Mutating a nanobody against the toxin RelE

The target was the bacterial addiction module toxin RelE.

Target sequence: MKVIIKTTKAYEKSIEKLLSEHGRNEMENQIAVDPLNWPVIRGTGGIRKARFSRESIGKRGGGRVCYLYLTIYETIYFLSAYAKNDKEDLSEQDKKKMRKLVEQILEAIGGE

Starting nanobody, numbered sequentially along the chain: EVQLVESGGGLVQAGGSLRLSCVASGIEEESLIMAWYRQPPGNERDWVATIASGITRYADSVKGRFTVSRDNAKNTLYLQMNSLEPEDTATYYCWDNSYDIWGQGTLVTVSS

Co-folded model of the target and the binder:
Amino acid sequence: MKVIIKTTKAYEKSIEKLLSEHGRNEMENQIAVDPLNWPVIRGTGGIRKARFSRESIGKRGGGRVCYLYLTIYETIYFLSAYAKNDKEDLSEQDKKKMRKLVEQILEAIGGE
Amino acid sequence: EVQLVESGGGLVQAGGSLRLSCVASGIEEESLIMAWYRQPPGNERDWVATIASGITRYADSVKGRFTVSRDNAKNTLYLQMNSLEPEDTATYYCWDNSYDIWGQGTLVTVSS
Repeated sequence: MKVIIKTTKAYEKSIEKLLSEHGRNEMENQIAVDPLNWPVIRGTGGIRKARFSRESIGKRGGGRVCYLYLTIYETIYFLSAYAKNDKEDLSEQDKKKMRKLVEQILEAIGGE
Repeated sequence: EVQLVESGGGLVQAGGSLRLSCVASGIEEESLIMAWYRQPPGNERDWVATIASGITRYADSVKGRFTVSRDNAKNTLYLQMNSLEPEDTATYYCWDNSYDIWGQGTLVTVSS
């Protein structure tokens, strides 16, 4: 099974600060092997949060990545990433923004 | 645990109408992508309709006759089926994209 990977500009900016190119590829591939493995974040319309290690770049704290898996299109959208130490929990405003982003993605796909 | 339960199937005369319901339980948040499929007797499961956020799409064979909608407050997906034909006879299944789960199905029989 081959999963398509897509990203947002916000994710691209964040992930380059959090992982090396190799570490990023490993993390993205690990998620792509089982995209349903990580739990859905309540209130986001299906966005999932995965954890990853940052030890490969000399950081002790782990990171978090938020992604949307569209099963019907076998596509993962990586939406945002952050260091564990920089952000505790997603706020209700964060979740609302994430939900709006999901709706925008779906509208772009469905409108075409 | 997330579950989908379909209801509303039954026997109807050609030209008649039915409304199917699919109640999602085990989650409090609305799912953004859900779909209806049907499996005619002795045949494969066919796509019928999808709702993605506010966007609906339909198989050609049901356009203009079927309407998918949902009530987010009740976590319920609906399929309004009008102008039913004997060829619409099938077990109808609800599907959720985020969890990749199916309901048990509800049988619709359309008699001549």

All structures and effects on binding described here came from computation, not from experiment.

The first variant carried S53L in CDR2, and predicted binding was unchanged from the reference, the best design so far and at this point the starting nanobody. Ser53 had only grazed the target's helical residues Glu103 and Leu106, whereas leucine rested against both. Meanwhile, Asn97 in CDR3 lost its contact with the target's Leu70, which may have offset any benefit. The mutation was not kept.

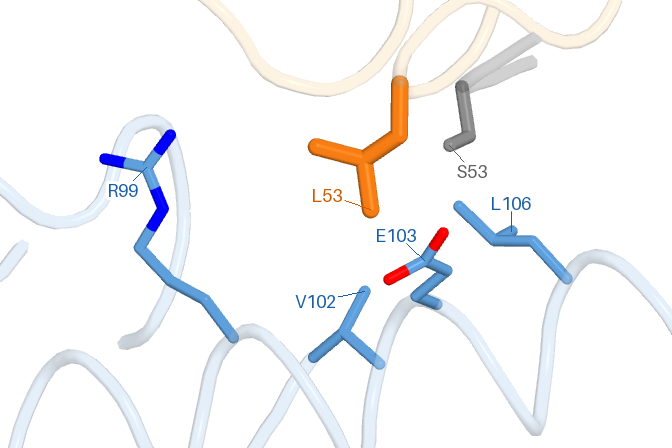
S53L near the target's Arg99, Val102, Glu103 and Leu106, with the old side chain in gray, the new one in orange and target residues in blue. In every panel, a dashed line is a polar contact in that particular model; the description keeps to bonds found in a majority of the models.

Pairing L32S in CDR1 with I55H in CDR2 gave a predicted loss. Leu32 had lain against the target's Gly45, Arg99, Val102 and Leu106, and Ile55 against Glu107 and Gly110. The variant could not be placed reliably on the target, so its contacts were unknown. Both mutations replaced a hydrophobic side chain with a more polar one, plausibly weakening the packing along the helix, but either could have been responsible. Both were discarded.

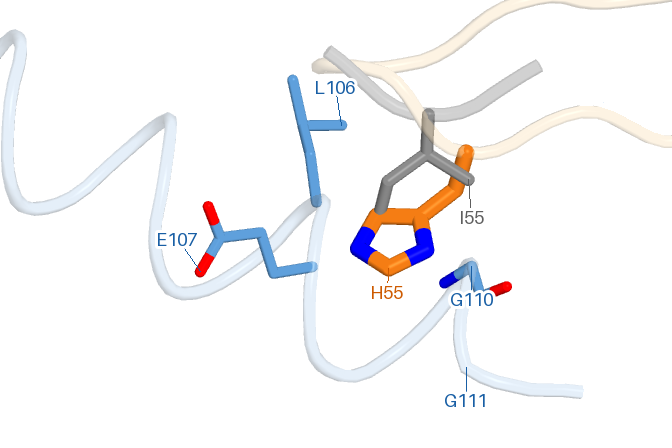
I55H beside the target's Leu106, Glu107, Gly110 and Gly111.

With L32I alone, predicted affinity decreased, and again no dependable model of the complex emerged. Isoleucine is as large and as hydrophobic as leucine, but it branches closer to the backbone. This suggested that the site between the target's Gly45 loop and Val102 helix was sensitive to shape as well as hydrophobicity. Leu32 stayed.

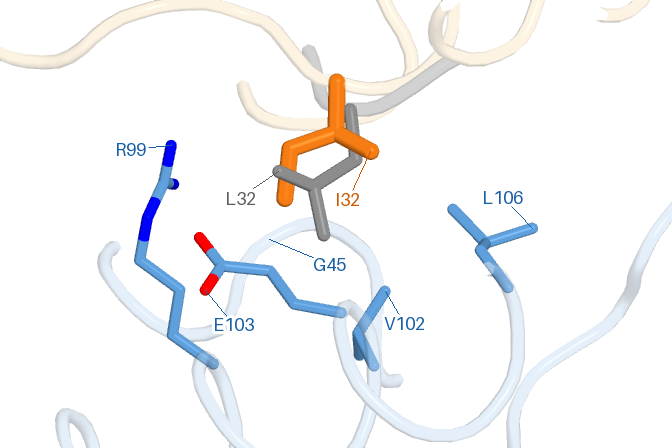
L32I among the target's Gly45, Arg99, Val102, Glu103 and Leu106.

The next variant combined E30P in CDR1 with S98D in CDR3, and the modelled interface improved. Glu30 had formed a salt bridge with the target's Arg99, while Pro30 accepted a hydrogen bond from that residue through its backbone. Ser98 had made a backbone hydrogen bond to the target's Arg48, while Asp98 sat against Gly45 and formed its own salt bridge with Arg99.

The nanobody also settled into a different position. Its Glu29 gave up a hydrogen bond to the target's Gly43 backbone and paired with Arg99, and its Leu32 reached Glu103. Contacts of the binder's Ile55 with Glu107 and of its Trp95 with Thr71 were lost. Surrounding one positively charged arginine with two carboxylates and a backbone carbonyl was a likely source of the gain, although neither mutation could be credited alone. This variant became the reference.

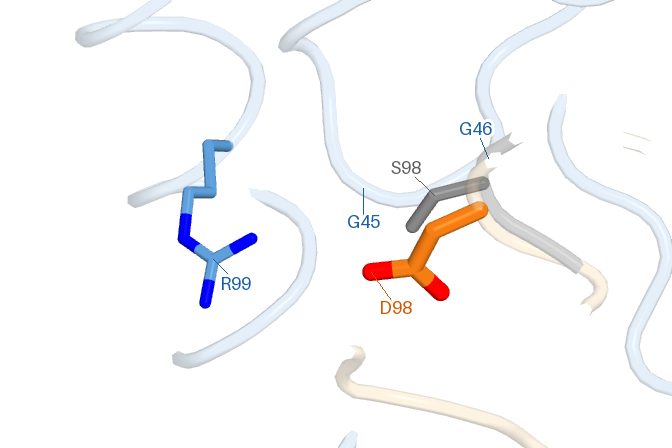
S98D with the target's Gly45, Gly46 and Arg99, the old binder overlaid on the new pose.

Introducing E29W in CDR1 and S53Y in CDR2 left predicted affinity essentially level. Trp29 could not keep the glutamate's salt bridge to Arg99, but it spread across the target's Arg42, Gly43 and Arg99. Tyr53 covered Glu103, Leu106 and Glu107 and hydrogen-bonded to Glu107, where serine had just brushed Leu106. The extra aromatic surface may only have compensated for the missing charge pair. Neither mutation was retained.

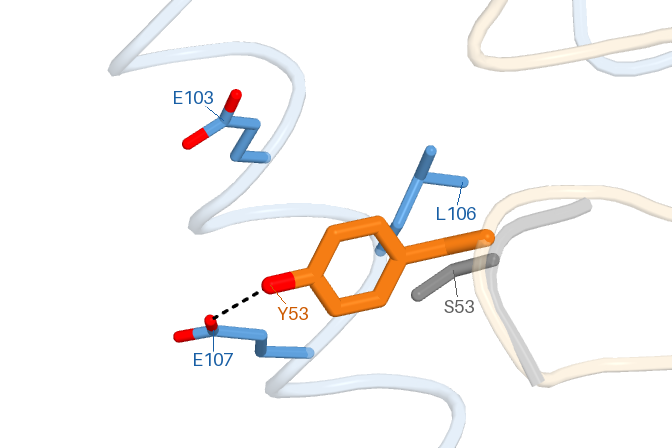
S53Y alongside the target's Glu103, Leu106 and Glu107.

N97Y in CDR3 caused a large predicted loss. In the reference, Asn97 lay near the target's Val40, Gly45, Gly46 and Arg48 with only faint contact, and the tyrosine variant had no trustworthy binding arrangement. A lightly engaged residue does not always have free space around it, and a bulky ring here may have crowded the target's loop. Asparagine was kept.

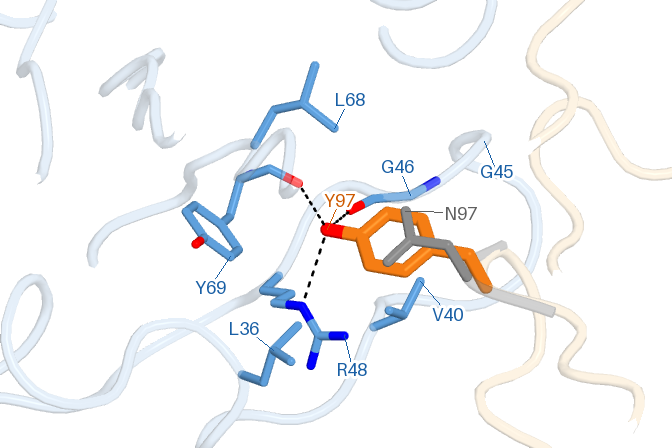
N97Y near the target's Leu36, Val40, Gly45, Gly46, Arg48 and Tyr69.

A variant with two CDR1 mutations, E29Y and L32F, ranked neither higher nor lower. Tyr29 traded the Arg99 salt bridge for contact with the target's Gly43 and Arg99 and a hydrogen bond to the Gly43 backbone. Phe32 preserved the leucine's contacts with Arg99, Val102 and Glu103 and added Gly45 and Leu106. A nonpolar ring could therefore fit at position 32, at least alongside Tyr29, but the broader contact brought no net advantage. The reference stood.

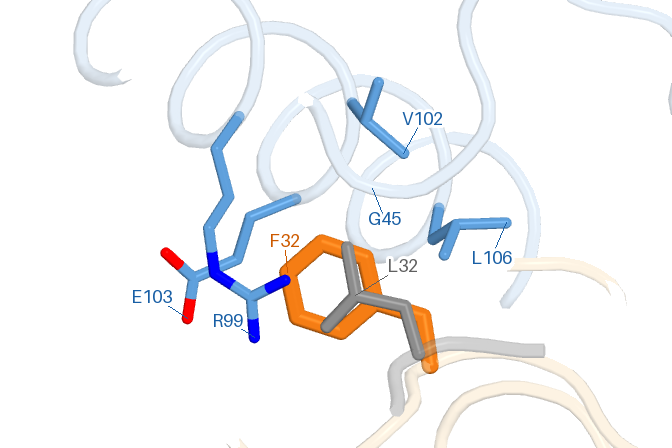
L32F among the target's Gly45, Arg99, Val102, Glu103 and Leu106.

After L32Y, the modelled interface deteriorated sharply. Leucine's contacts with the target's Arg99, Val102 and Glu103 gave way to a complex too uncertain to interpret. Tyrosine differs from the tolerated phenylalanine by one hydroxyl group, which may have lacked room or a hydrogen-bonding partner. That comparison was imperfect, because phenylalanine had been accompanied by E29Y. The mutation was dropped.

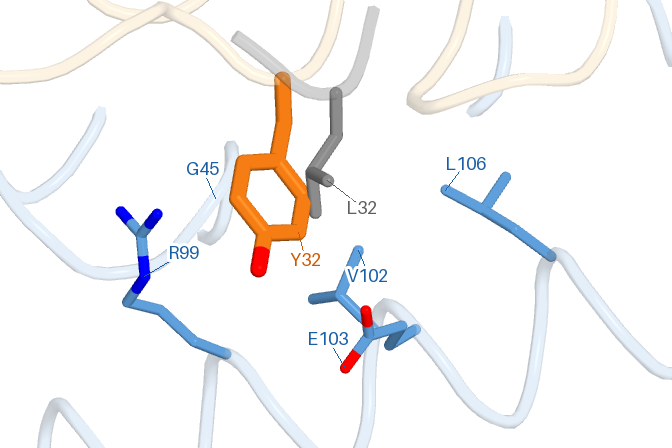
L32Y with the target's Gly45, Arg99, Val102, Glu103 and Leu106.

S53L was then tried on the reference containing Pro30 and Asp98, and predicted affinity increased. The serine's glancing contact with the target's Leu106 became real packing between two leucines, which suited this hydrophobic spot on the helix. The same mutation had been neutral in the starting nanobody, where it came with a lost contact in CDR3. No such loss appeared here, so its value seemed to depend on how the binder sat. Leu53 was carried forward.

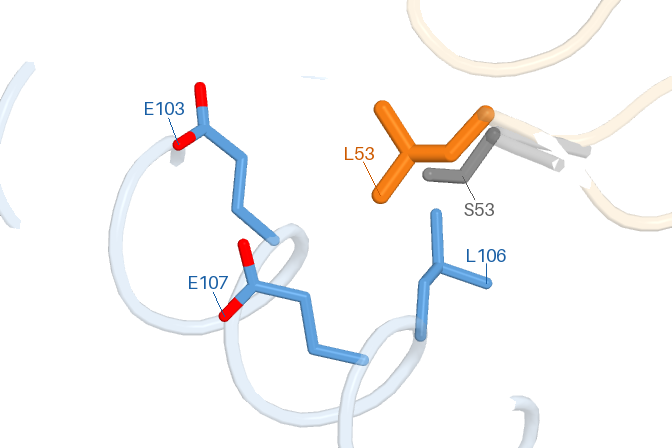
S53L facing the target's Glu103, Leu106 and Glu107.

Predicted binding was greatly reduced by T50S, in CDR2, together with D100Q, in CDR3. Thr50 had touched the target's Ile72, and Asp100 had lain against Val40 while forming a salt bridge with Arg48. The variant gave no credible complex. Serine removed a methyl group near a hydrophobic residue and glutamine removed a negative charge beside an arginine, so either or both could explain the result. Neither was kept.

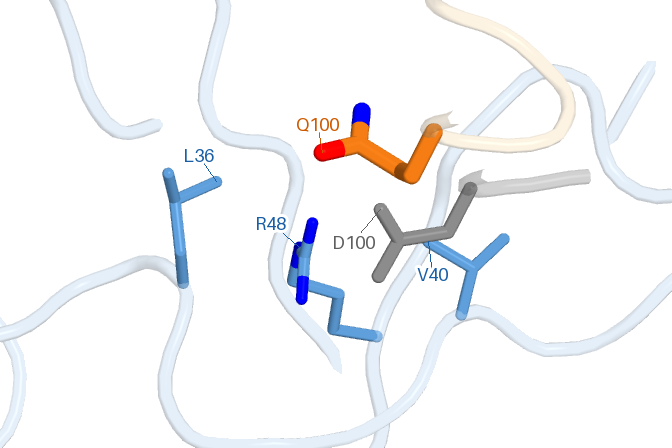
D100Q near the target's Leu36, Val40 and Arg48.

The CDR3 mutation D98N ranked lower than the reference. Asparagine resembles aspartate in shape but is uncharged, and the salt bridge to the target's Arg99 disappeared along with the Gly45 contact. Asn98 instead touched Val40 and made a backbone hydrogen bond to Arg48, as Ser98 once had.

The whole binder moved as well. Its Pro30 lost the hydrogen bond to Arg99, and its Leu32 left Arg99 and Val102 for Leu106. A new salt bridge from the binder's Glu28 to Arg42 and a restored hydrogen bond from its Glu29 to Gly43 did not make up the difference. This single mutation implied that the charge at position 98 helped hold the nanobody around Arg99, and Asp98 remained.

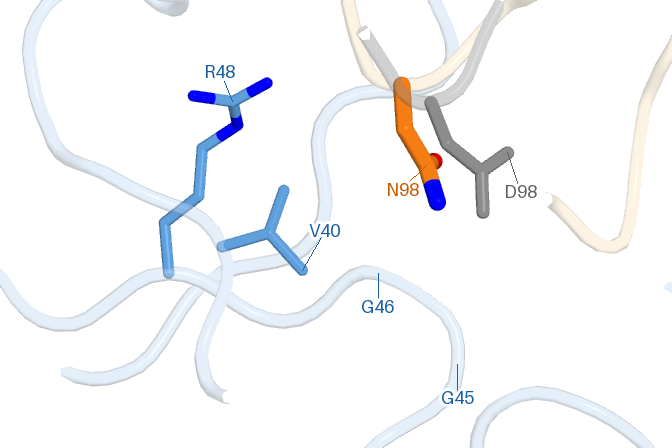
D98N with the target's Val40, Gly45, Gly46 and Arg48, the old binder superimposed on the new pose.

G54S in CDR2 produced a predicted gain. Neither glycine nor serine was in consistent contact with the target, so the contacts did not explain it. Serine allows the backbone less freedom and might have steadied the loop between the binder's Leu53 and Ile55. The variant became the reference.

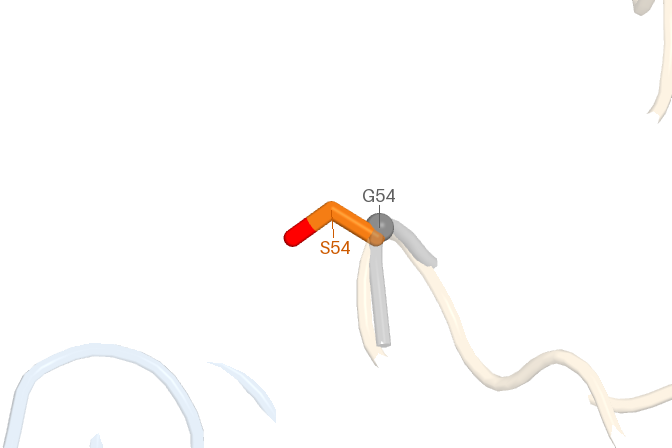
G54S, with no target residue near enough to be drawn.

When E28D in CDR1 was combined with R57K in CDR2, predicted binding was improved. Position 28 made no lasting contact with either acidic side chain. Arg57 had touched the target's Ile72 and hydrogen-bonded to its backbone, whereas Lys57 gave up that bond and lay along both Ile72 and Tyr73. The framework residue Trp47 also gained contact with Ile72, and the binder's Leu53 reached Glu103. The slimmer lysine may have allowed closer packing around Ile72, though a contribution from Asp28 could not be excluded. Both mutations were adopted.

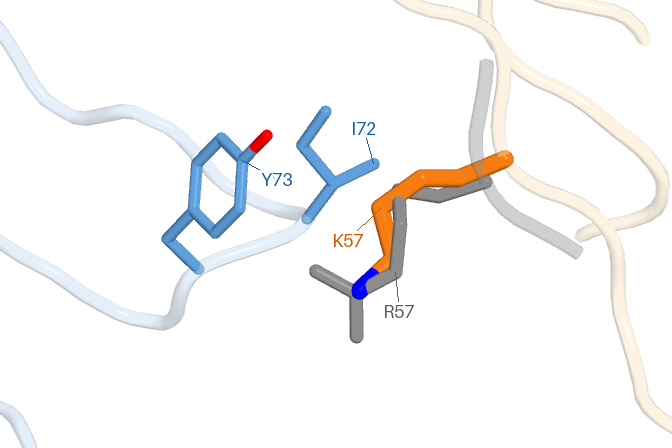
R57K next to the target's Ile72 and Tyr73.

I55Y in CDR2 plus Y99Q in CDR3 ranked far lower. Ile55 had contacted the target's Ile109 and Gly110, but tyrosine kept only Gly110. The binder's Tyr99 had leaned on the target's Arg42, where an aromatic ring can favorably meet a positive charge, while glutamine only skimmed Val40 and Arg42. Lys57 also exchanged its Tyr73 contact for a hydrogen bond to the Ile72 backbone. Packing thinned at both mutated sites, so the loss could not be assigned to one, and both mutations were rejected.

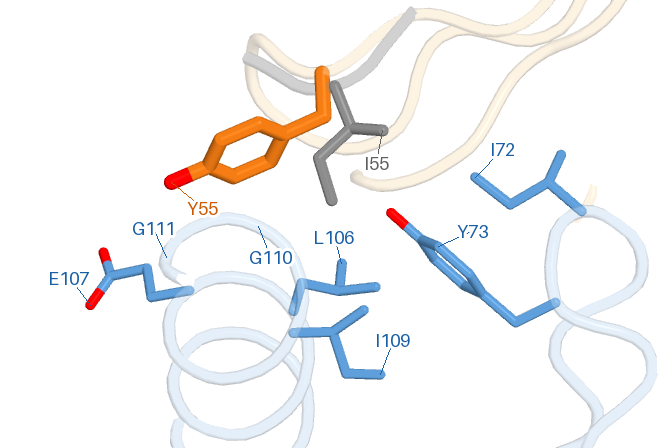
I55Y near the target's Ile72, Tyr73, Leu106, Glu107, Ile109 and Gly110.

With D98Y in CDR3, predicted affinity fell steeply, and the binder's placement became uncertain. Tyrosine removed the charge that had paired with the target's Arg99 and put a large ring where aspartate had fitted against Gly45. The loss exceeded that from asparagine, consistent with crowding on top of the missing salt bridge. The reference kept Asp98.

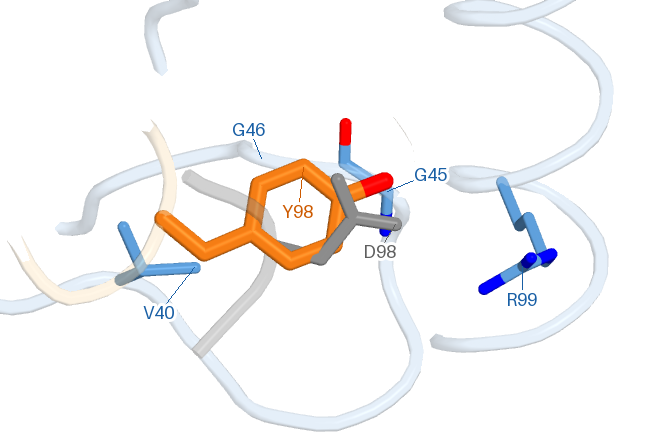
D98Y beside the target's Val40, Gly45, Gly46 and Arg99.

Combining P30G in CDR1 with I55L in CDR2 led to a predicted loss. Gly30 retained the backbone hydrogen bond to the target's Arg99, Leu55 retained the contacts with Ile109 and Gly110, and Lys57 gained a hydrogen bond to the Ile72 backbone. The contacts thus offered no clear explanation. Glycine may have loosened a loop that proline had stiffened, or leucine may have fitted less snugly. Neither mutation was carried forward.

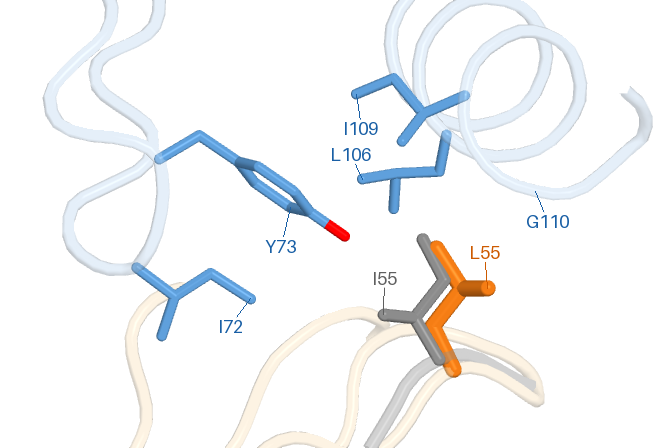
I55L with the target's Ile72, Tyr73, Leu106, Ile109 and Gly110.

The best design overall carried E28D, E30P, S53L, G54S, R57K and S98D. It ranked far higher than the starting nanobody, and its interface was modelled with confidence.

Final sequence: EVQLVESGGGLVQAGGSLRLSCVASGIDEPSLIMAWYRQPPGNERDWVATIALSITKYADSVKGRFTVSRDNAKNTLYLQMNSLEPEDTATYYCWDNDYDIWGQGTLVTVSS

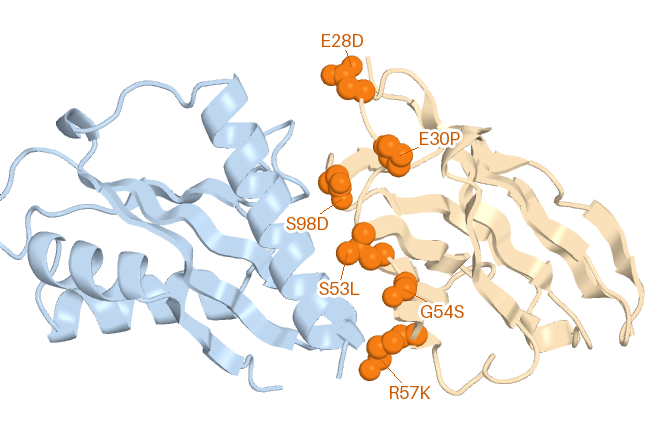
The final complex, with RelE in pale blue, the nanobody in pale orange and the side chains that differ from the start as orange spheres.

Taken together, the predictions favored acidic side chains facing two of the target's arginines. Arg99 was held by the binder's Glu29, Asp98 and Pro30 backbone, and the evidence was clearest for a small, negatively charged residue at position 98. Glu29 was more replaceable, since paired mutations that made it aromatic were neutral. Asp100 paired with the target's Arg48 and the binder's Tyr99 covered Arg42, though neither was tested alone.

The predictions also favored well-fitted hydrophobic side chains along the target helix from Val102 to Gly110: leucine at binder positions 32 and 53 and isoleucine at 55, supported by Ile33 and Ala52. The binder's Trp47, Thr50 and Lys57 gathered around the target's Ile72, and its Trp95 met Leu36 and Thr71. Serine was preferred to glycine at position 54 despite making no steady contact. The choices to avoid were tyrosine at 32, 97 or 98, isoleucine at 32, and loss of the charge at 98, while additional contacts alone did not reliably raise predicted affinity.